# Shaping a minibinder against a response regulatory domain

The target is a response regulatory domain-containing protein from Intrasporangiaceae, and the sequence here may cover only one domain of it. Its site is a largely helical, hydrophobic surface bordered by loops.

Target sequence: MTALRSDPTPQGPDVVRVLVVDDVHILRIGLASLFSLEGDLELCGAAESGEQAVEVARRTHPDVVLMDIRMPGIGGVEATRRILQDLPTTQVVVLTGEPSVQGRRAALEAGAAAYIVKDAVPSTVLDAVRGVGRGRQPGIPR

The starting design is a helical minibinder of 82 residues: SKKKKILKNKKILKKAATMVEDLMSVYKNDDYDPEDKLKKLKELKKEIIKDMKNYPDHPREYSLLKELAEKLIKKIEKKIKQ

Folding the sequences together gives this model.
């Protein structure tokens, strides 16, 4: 235990709370399972659409949203915009299986903190979530 | 055909999702002692590696499954050494 204050959460004081958004079932539950095994990451919710992501983000107030960009409905870019309007301290990491200049620009304009190719190994995705989330964690000095 | 390929991929990905559930169910089952868990997790990992070779069009899904299995095995190995 570092010099950090006592934290009432069951996960400890420096846990990054993550919402996973992906319409592909195996990827969603697999990432959720991996997060559940990390002492510094907590799955606080999961969603399979952009609309659901907005709803779940409002309820759970995640530190980081791991957002698949290509989904039916409003999609990940519009979901990112809506989440950040409601929750300006939340960070969004966009995953894409089909990177493009236009997609990257749209994600960044919506306010995403990172834009990552979806075929990255799972540890790379977890490390990106850590990097983005730790810059926003309460009680961690800059 | 496109429809046949979509149906085949759906079946493969459904099996992969079941493997996530099987791994987590074994890991979380307090009725298994750690050595039984380890044996079961290693058997599931062998099946994942076999399916990874059989279904080369789904490398992200099987990479995720393999990493999950490996992390669970390591966690149980730590418990046995304690």
């Amino acid at each position: 235990m570092t010099a950090l204050r006592s934290d009432p959460t069951p996960q400890g004081p420096d846990v990054v709370r993550v919402l996973v958004v992906d319409d592909v079932h195996i990827l969603r539950i697999g990432l959720a399972s991996l997060f559940s095994l990390e002492g510094d990451l907590e799955l606080c919710g999961a969603a399979e659409s952009g609309e659901q992501a907005v709803e779940v983000a409002r309820r759970t107030h995640p530190d980081v949203v791991l957002m698949d960009i290509r989904m039916p409905g409003i999609g990940g870019v519009e979901a990112t915009r809506r989440i950040l309007q409601d929750l300006p301290t939340t960070q969004v990491v966009v995953l894409t299986g089909e990177p493009s200049v236009q997609g990257r620009r749209a994600a960044l304009e919506a306010g995403a903190a990172a834009y990552i190719v979806k075929d990255a190994v799972p540890s790379t995705v977890l490390d990106a979530v850590r990097g983005v989330g730790r810059g926003r964690q309460p009680g961690i000095p800059r | 055909s496109k429809k046949k390929k979509i149906l085949k991929n759906k079946k493969i990905l459904k099996k992969a999702a079941t493997m996530v559930e099987d791994l987590m169910s074994v890991y979380k089952n307090d009725d298994y002692d750690p050595e039984d868990k380890l044996k079961k997790l290693k058997e599931l990992k062998k099946e994942i590696i076999k399916d990874m070779k059989n279904y080369p069009d789904h490398p992200r899904e099987y990479s995720l499954l393999k990493e999950l299995a490996e992390k669970l095995i390591k966690k149980i190995e730590k418990k046995i050494k304690q």

The binder's first helix lies along target Ile26, Ile29, Gly30, Ser33 and Leu37. Its third helix covers target Leu27, Leu31, Leu34 and Pro122, among others, and forms a salt bridge to target Glu38.

Every structure here is a computer model, and every effect on binding is predicted from those models rather than measured. Each mutant is made from the best design so far, the incumbent, and compared with it.

## 1. A17M

Binder Ala17, in the first helix, rests against target Ile26. What happens with a longer side chain?

Prediction: A17M comes out far behind in the prediction. Methionine keeps target Ile26 and reaches His25 and Ile29, but binder Val20 loses target Ile29 and Gly30, and binder Glu61 loses target Leu27. The added bulk may disturb the neighbouring packing.

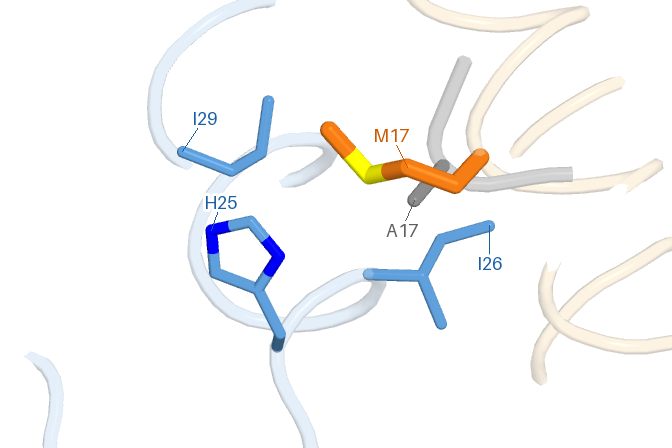
A17M is shown with the old side chain in gray, the new one in orange, and target His25, Ile26 and Ile29 in blue. These views use one predicted model apiece and draw its polar contacts as dashes; the description keeps to bonds found in a majority of the models.

## 2. V20F

Binder Val20, in the first helix, meets target Ile26, Ile29 and Gly30. How does an aromatic ring fare here?

Prediction: V20F underperforms severely in silico. The mutant cannot be placed reliably on the target, so its contacts are unknown. Glycine lets another helix approach closely, and the space over target Gly30 may be too shallow for phenylalanine.

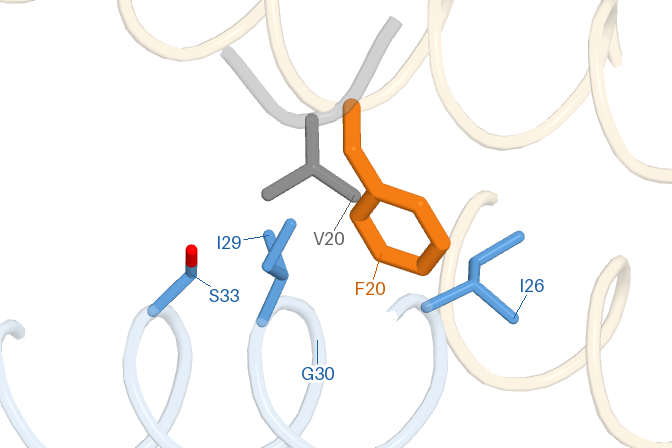
V20F appears beside target Ile26, Ile29, Gly30 and Ser33.

## 3. L64M

Binder Leu64, in the third helix, sits among target Leu27, Gly30, Leu31, Leu34 and Pro122. What does methionine change?

Prediction: L64M comes out about level, and the starting design stays. Methionine holds target Leu27, Gly30 and Pro122 but gives up Leu31 and Leu34, while binder Glu61 loses target Leu27. A flexible hydrophobic chain of similar volume seems an adequate substitute.

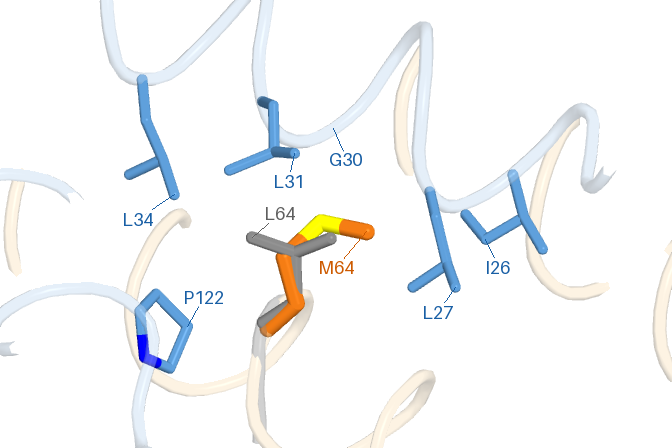
L64M is drawn with target Leu27, Gly30, Leu31, Leu34 and Pro122.

## 4. E21F

Binder Glu21, in the first helix, only grazes target Ile29. What follows from making it hydrophobic?

Prediction: E21F falls far behind in the prediction. No dependable arrangement of the complex emerges, and the faint original contact does not explain so large a loss. This edge position may suit a polar, water-facing residue.

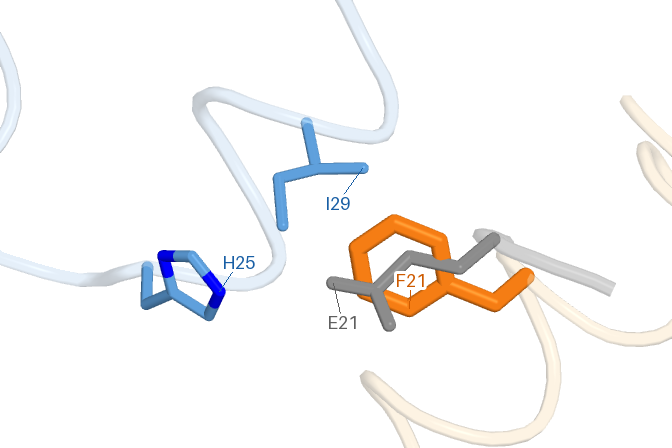
E21F is shown near target His25 and Ile29.

## 5. L68M

Binder Leu68, in the third helix, lies against target Ser33 and Leu34. How does methionine compare?

Prediction: In silico, L68M underperforms by a wide margin. Methionine touches the same target residues, so the contacts leave the result unexplained. Perhaps leucine's branched shape fits more snugly, with less flexibility to give up on binding.

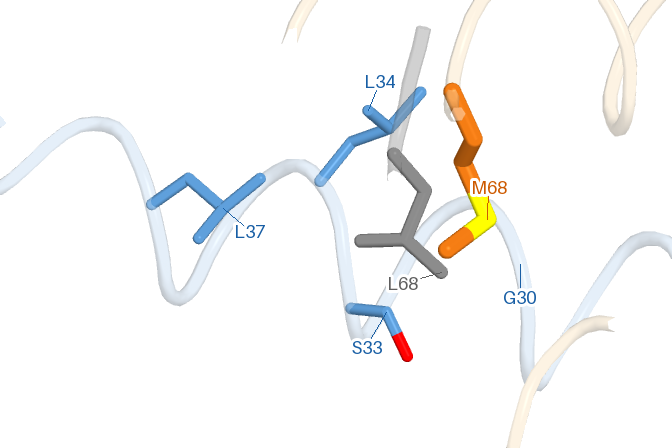
L68M appears with target Gly30, Ser33, Leu34 and Leu37.

## 6. L64F

What happens when binder Leu64 becomes phenylalanine amid the target's leucines?

Prediction: L64F comes out far behind in the prediction. The ring retains target Leu27, Gly30, Leu31 and Leu34 but loses Pro122. Binder Glu61 also loses target Leu27, as it does harmlessly with L64M. The ring's rigid bulk or the missing proline contact is therefore the likelier cause.

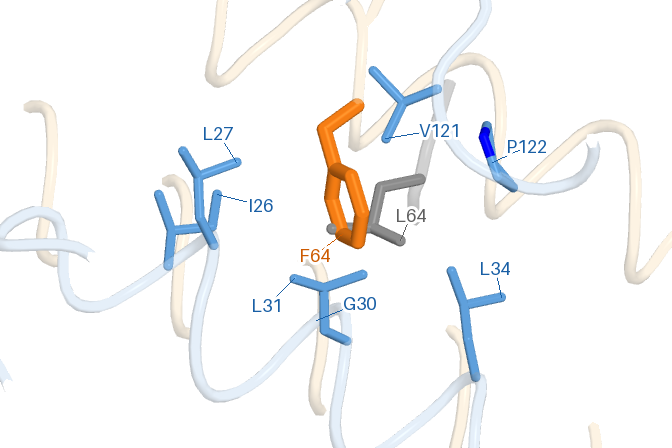
L64F is drawn among target Leu27, Gly30, Leu31, Leu34 and Pro122.

## 7. S63D

Binder Ser63, in the third helix, brushes target Pro122. Does a negative charge matter here?

Prediction: S63D performs about like the incumbent in silico and is not kept. Aspartate makes equally faint contact with target Pro122, suggesting that the charge remains in water at the rim of the interface.

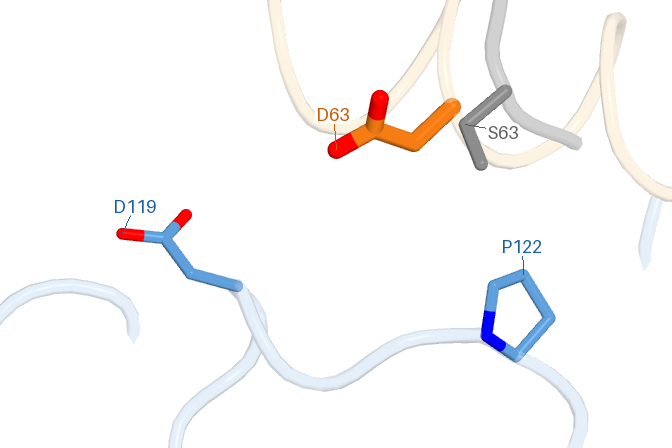
S63D is shown beside target Asp119 and Pro122.

## 8. V20N

Binder Val20 has mostly nonpolar partners on the target. What does a small polar amide do in its place?

Prediction: V20N comes out ahead in the prediction and becomes the incumbent. Asparagine keeps target Ile26 and Ile29, gives up Gly30, and forms a hydrogen bond to target Ser33. Unlike phenylalanine, it is close to valine in size, so it probably fits the available space while offering the serine hydroxyl a partner. Asn20 is carried forward.

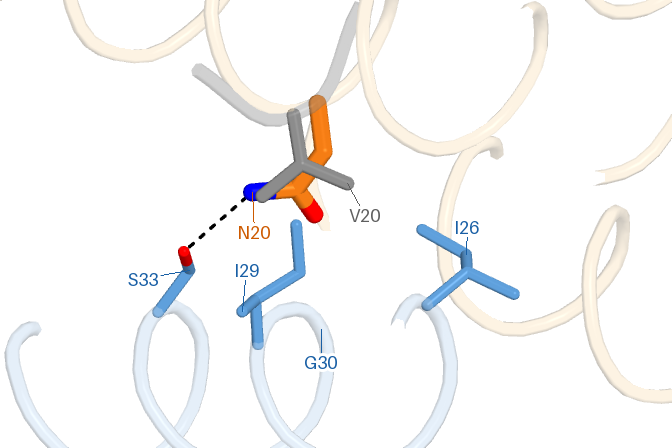
V20N is drawn with target Ile26, Ile29, Gly30 and Ser33.

## 9. E61T

Binder Glu61, in the third helix, leans on target Ile26 and Leu27. How does a shorter, uncharged residue fare?

Prediction: E61T roughly ties with the incumbent in the prediction and is set aside. Threonine keeps target Ile26 but not Leu27. Binder Arg60 gains contact with target Asp119, while binder Glu67 loses a hydrogen bond to the backbone of target Ser123. These changes may offset one another or simply matter little.

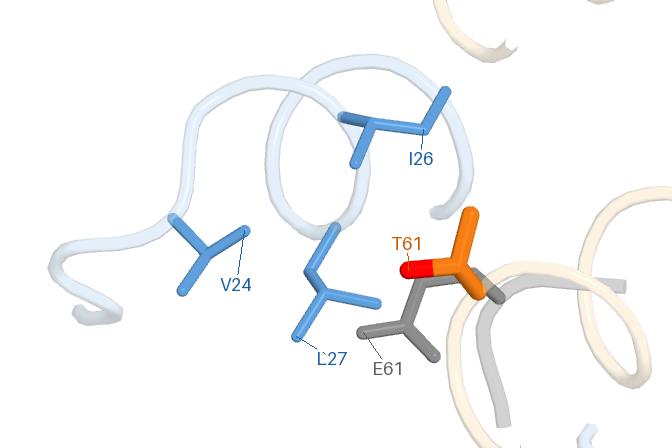
E61T appears near target Val24, Ile26 and Leu27.

## 10. A17R

What happens when binder Ala17 becomes a long, positively charged arginine?

Prediction: A17R underperforms the incumbent in silico. Where alanine meets only target Ile26, arginine also reaches Ile29 and His25, and hydrogen-bonds to the histidine. Both methionine and arginine add contacts here yet do worse, which suggests that the position favors a small residue.

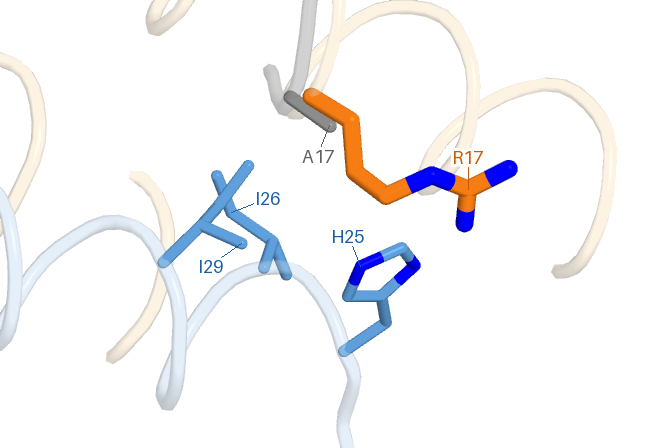
A17R is shown with target His25, Ile26 and Ile29.

## 11. K75Q

Binder Lys75, late in the third helix, rests on target Leu37. What is the effect of neutral glutamine?

Prediction: K75Q leaves the prediction essentially unchanged and is not adopted. Glutamine only skims target Leu37, while binder Tyr27 gains contact with that leucine, possibly making up the difference.

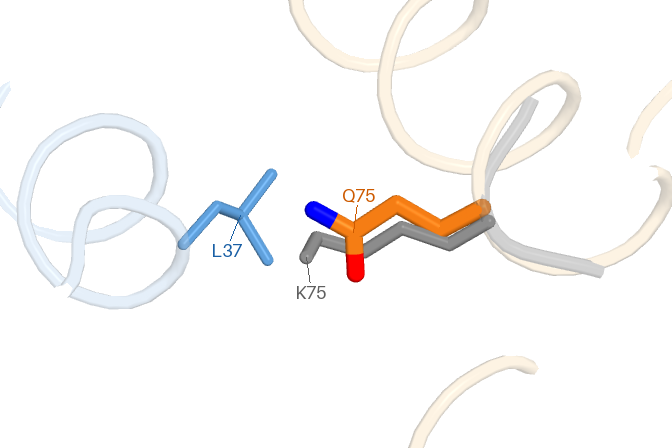
K75Q is drawn next to target Leu37.

## 12. E61I

Binder Glu61 is charged, whereas its target partners, Ile26 and Leu27, are hydrophobic. How does isoleucine compare?

Prediction: In silico, E61I runs about even with the incumbent, so Glu61 stays. Isoleucine keeps the same partners, and binder Glu67 again loses its hydrogen bond to the backbone of target Ser123. Together with E61T, this suggests that the charge at this position is neither needed nor very costly.

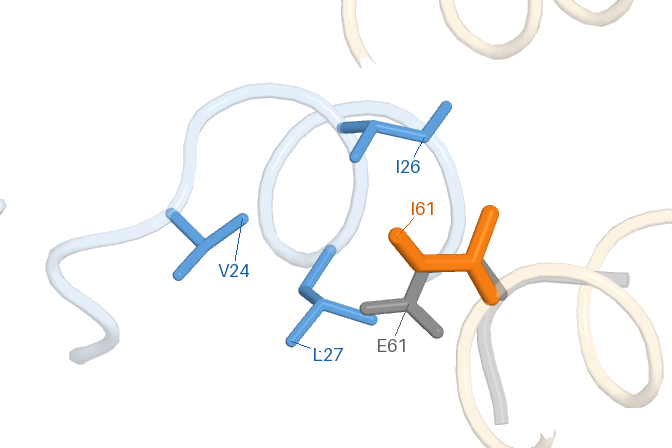
E61I is shown alongside target Val24, Ile26 and Leu27.

## 13. L65G

Binder Leu65, in the third helix, has only marginal contact with target Ile26. What happens without its side chain?

Prediction: L65G lands far behind in the prediction. The model finds no trustworthy placement for this mutant. Glycine tends to destabilize helices, and removing leucine may also leave a gap in the binder's core, so the damage plausibly lies in the fold that supports the interface.

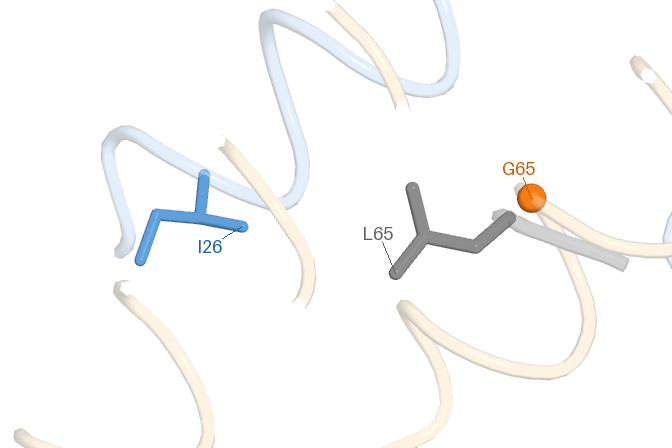
L65G appears with target Ile26.

## 14. R60F

Binder Arg60, in the third helix, touches target Leu27 and Lys118 and hydrogen-bonds to that lysine's backbone. What comes of exchanging it for phenylalanine?

Prediction: R60F outperforms the incumbent in silico and replaces it. The hydrogen bond is gone, but the ring keeps target Leu27 and Lys118 and adds Leu95, Ala120, Pro122 and Val125. Burying this mostly hydrophobic patch probably outweighs the lost polar interaction. Phe60 is carried forward with Asn20.

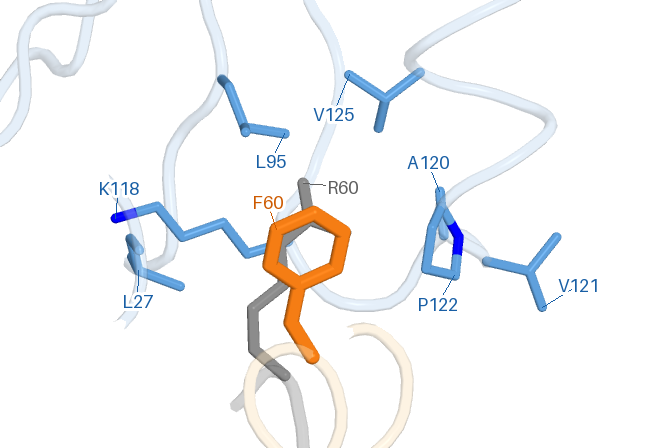
R60F is drawn among target Leu27, Leu95, Lys118, Ala120, Pro122 and Val125.

## 15. L13R

Binder Leu13, in the first helix, contacts target Ile26 in the incumbent. How does arginine fare there?

Prediction: L13R comes out about level in the prediction and is not retained. Arginine keeps target Ile26 and adds Val24. Its hydrocarbon stem may stand in for leucine while its charged tip stays in water.

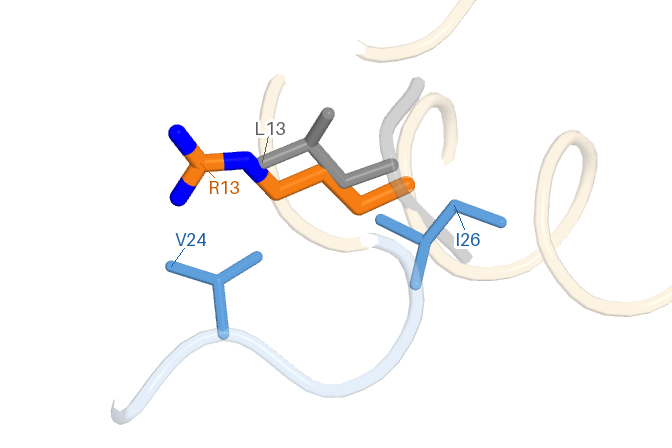
L13R is shown beside target Val24 and Ile26.

## 16. L13Q

What if binder Leu13 becomes glutamine, which is polar but uncharged?

Prediction: L13Q roughly matches the incumbent in silico, and Leu13 remains. Like arginine, glutamine touches target Val24 as well as Ile26. Similar results for hydrophobic, charged and polar residues point to a tolerant, partly exposed position.

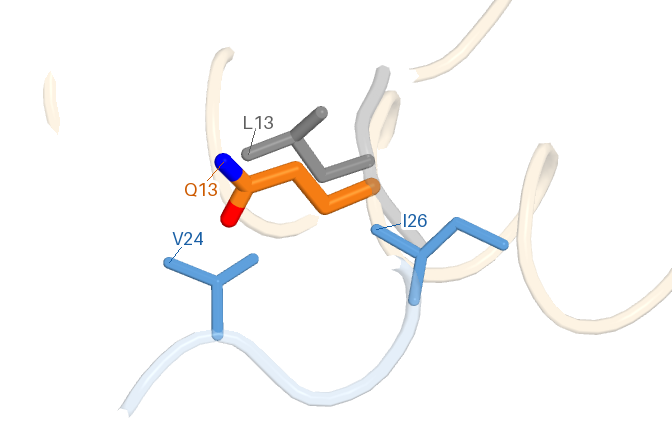
L13Q appears with target Val24 and Ile26.

## 17. L72K

Binder Leu72, in the third helix, sits against target Leu37. What does lysine do here?

Prediction: L72K comes out behind in the prediction. Lysine still meets target Leu37, and binder Leu68 gains target Gly30. However, target Ser33 loses its hydrogen bond with binder Asn20 and its contact with binder Met24, and binder Glu61 loses target Ile26. A charge at this hydrophobic spot may shift how the whole binder sits.

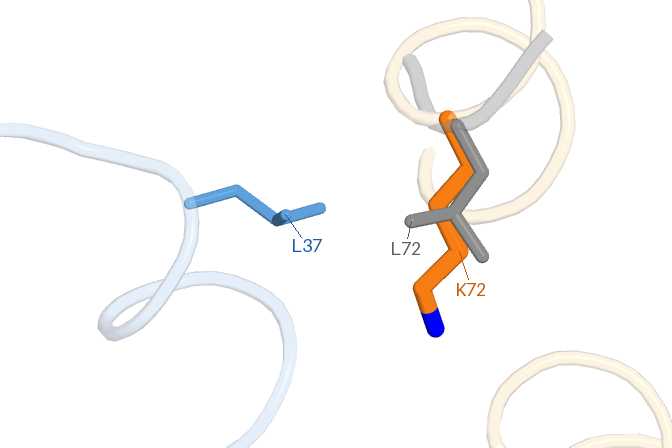
L72K is drawn beside target Leu37.

## 18. F60Y

Binder Phe60 covers the patch around target Leu95. What does adding a hydroxyl to the ring change?

Prediction: F60Y is about on a par with the incumbent in silico, so Phe60 stays. Tyrosine keeps target Leu27, Leu95 and Lys118 but loses Ala120, Pro122 and Val125. The contacts shared by both rings may be the ones that matter most.

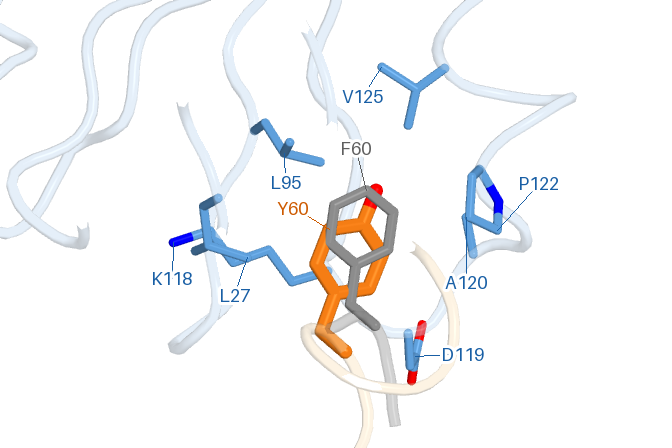
F60Y is shown with target Leu27, Leu95, Lys118, Ala120, Pro122 and Val125.

## 19. K75F

How does an aromatic ring compare with binder Lys75 beside target Leu37?

Prediction: K75F comes out neither clearly ahead nor behind in the prediction and is not kept. Phenylalanine rests on target Leu37, as lysine does, and finds no new partner. With glutamine also neutral, this position appears to have little preference.

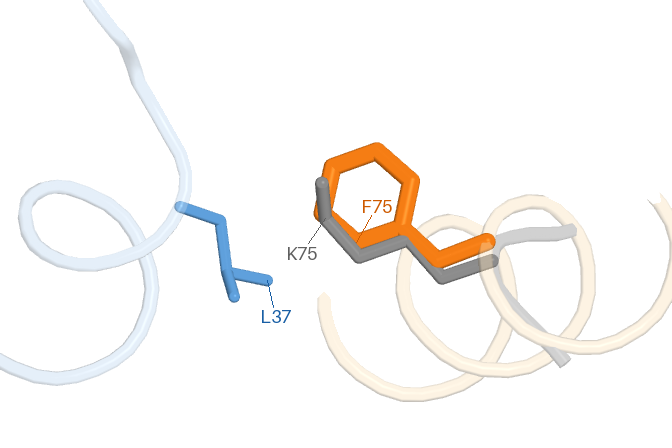
K75F appears next to target Leu37.

## What the predictions favor for this target

The best design is V20N/R60F, which comes out far ahead of the starting design in the prediction and has a confidently modelled interface.

Final sequence: SKKKKILKNKKILKKAATMNEDLMSVYKNDDYDPEDKLKKLKELKKEIIKDMKNYPDHPFEYSLLKELAEKLIKKIEKKIKQ

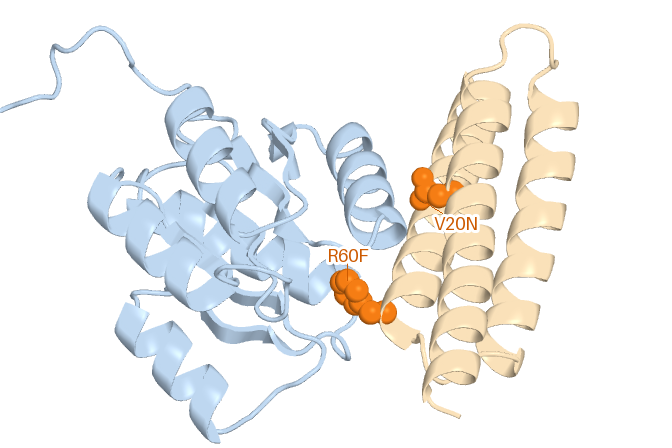
The whole final complex shows the target in pale blue and the binder in pale orange, with the V20N/R60F side chains as orange spheres.

The predictions favor a binder that lays two helices over the target's hydrophobic stretch from Ile26 to Leu37. At binder position 20 they prefer a compact residue, asparagine, that can hydrogen-bond to target Ser33. At binder position 60 they prefer phenylalanine or tyrosine, reaching target Leu27, Leu95 and Lys118.

Around these, the models favor a binder with small alanine at 17, leucine or methionine at 64, and leucine at 68 and 72, facing target Leu34 and Leu37 respectively. Binder Lys71 retains its salt bridge to target Glu38, although no mutant tests its value. Binder positions 13, 61, 63 and 75 accept the substitutions tried with little predicted effect.

Changes to avoid in the binder, judging by the predictions, are long side chains at 17, phenylalanine at 20, 21 or 64, glycine at 65, methionine at 68 and lysine at 72. Extra contacts alone do not ensure better predicted binding, and residues that scarcely meet the target, such as binder Glu21 and Leu65, can still be costly to replace.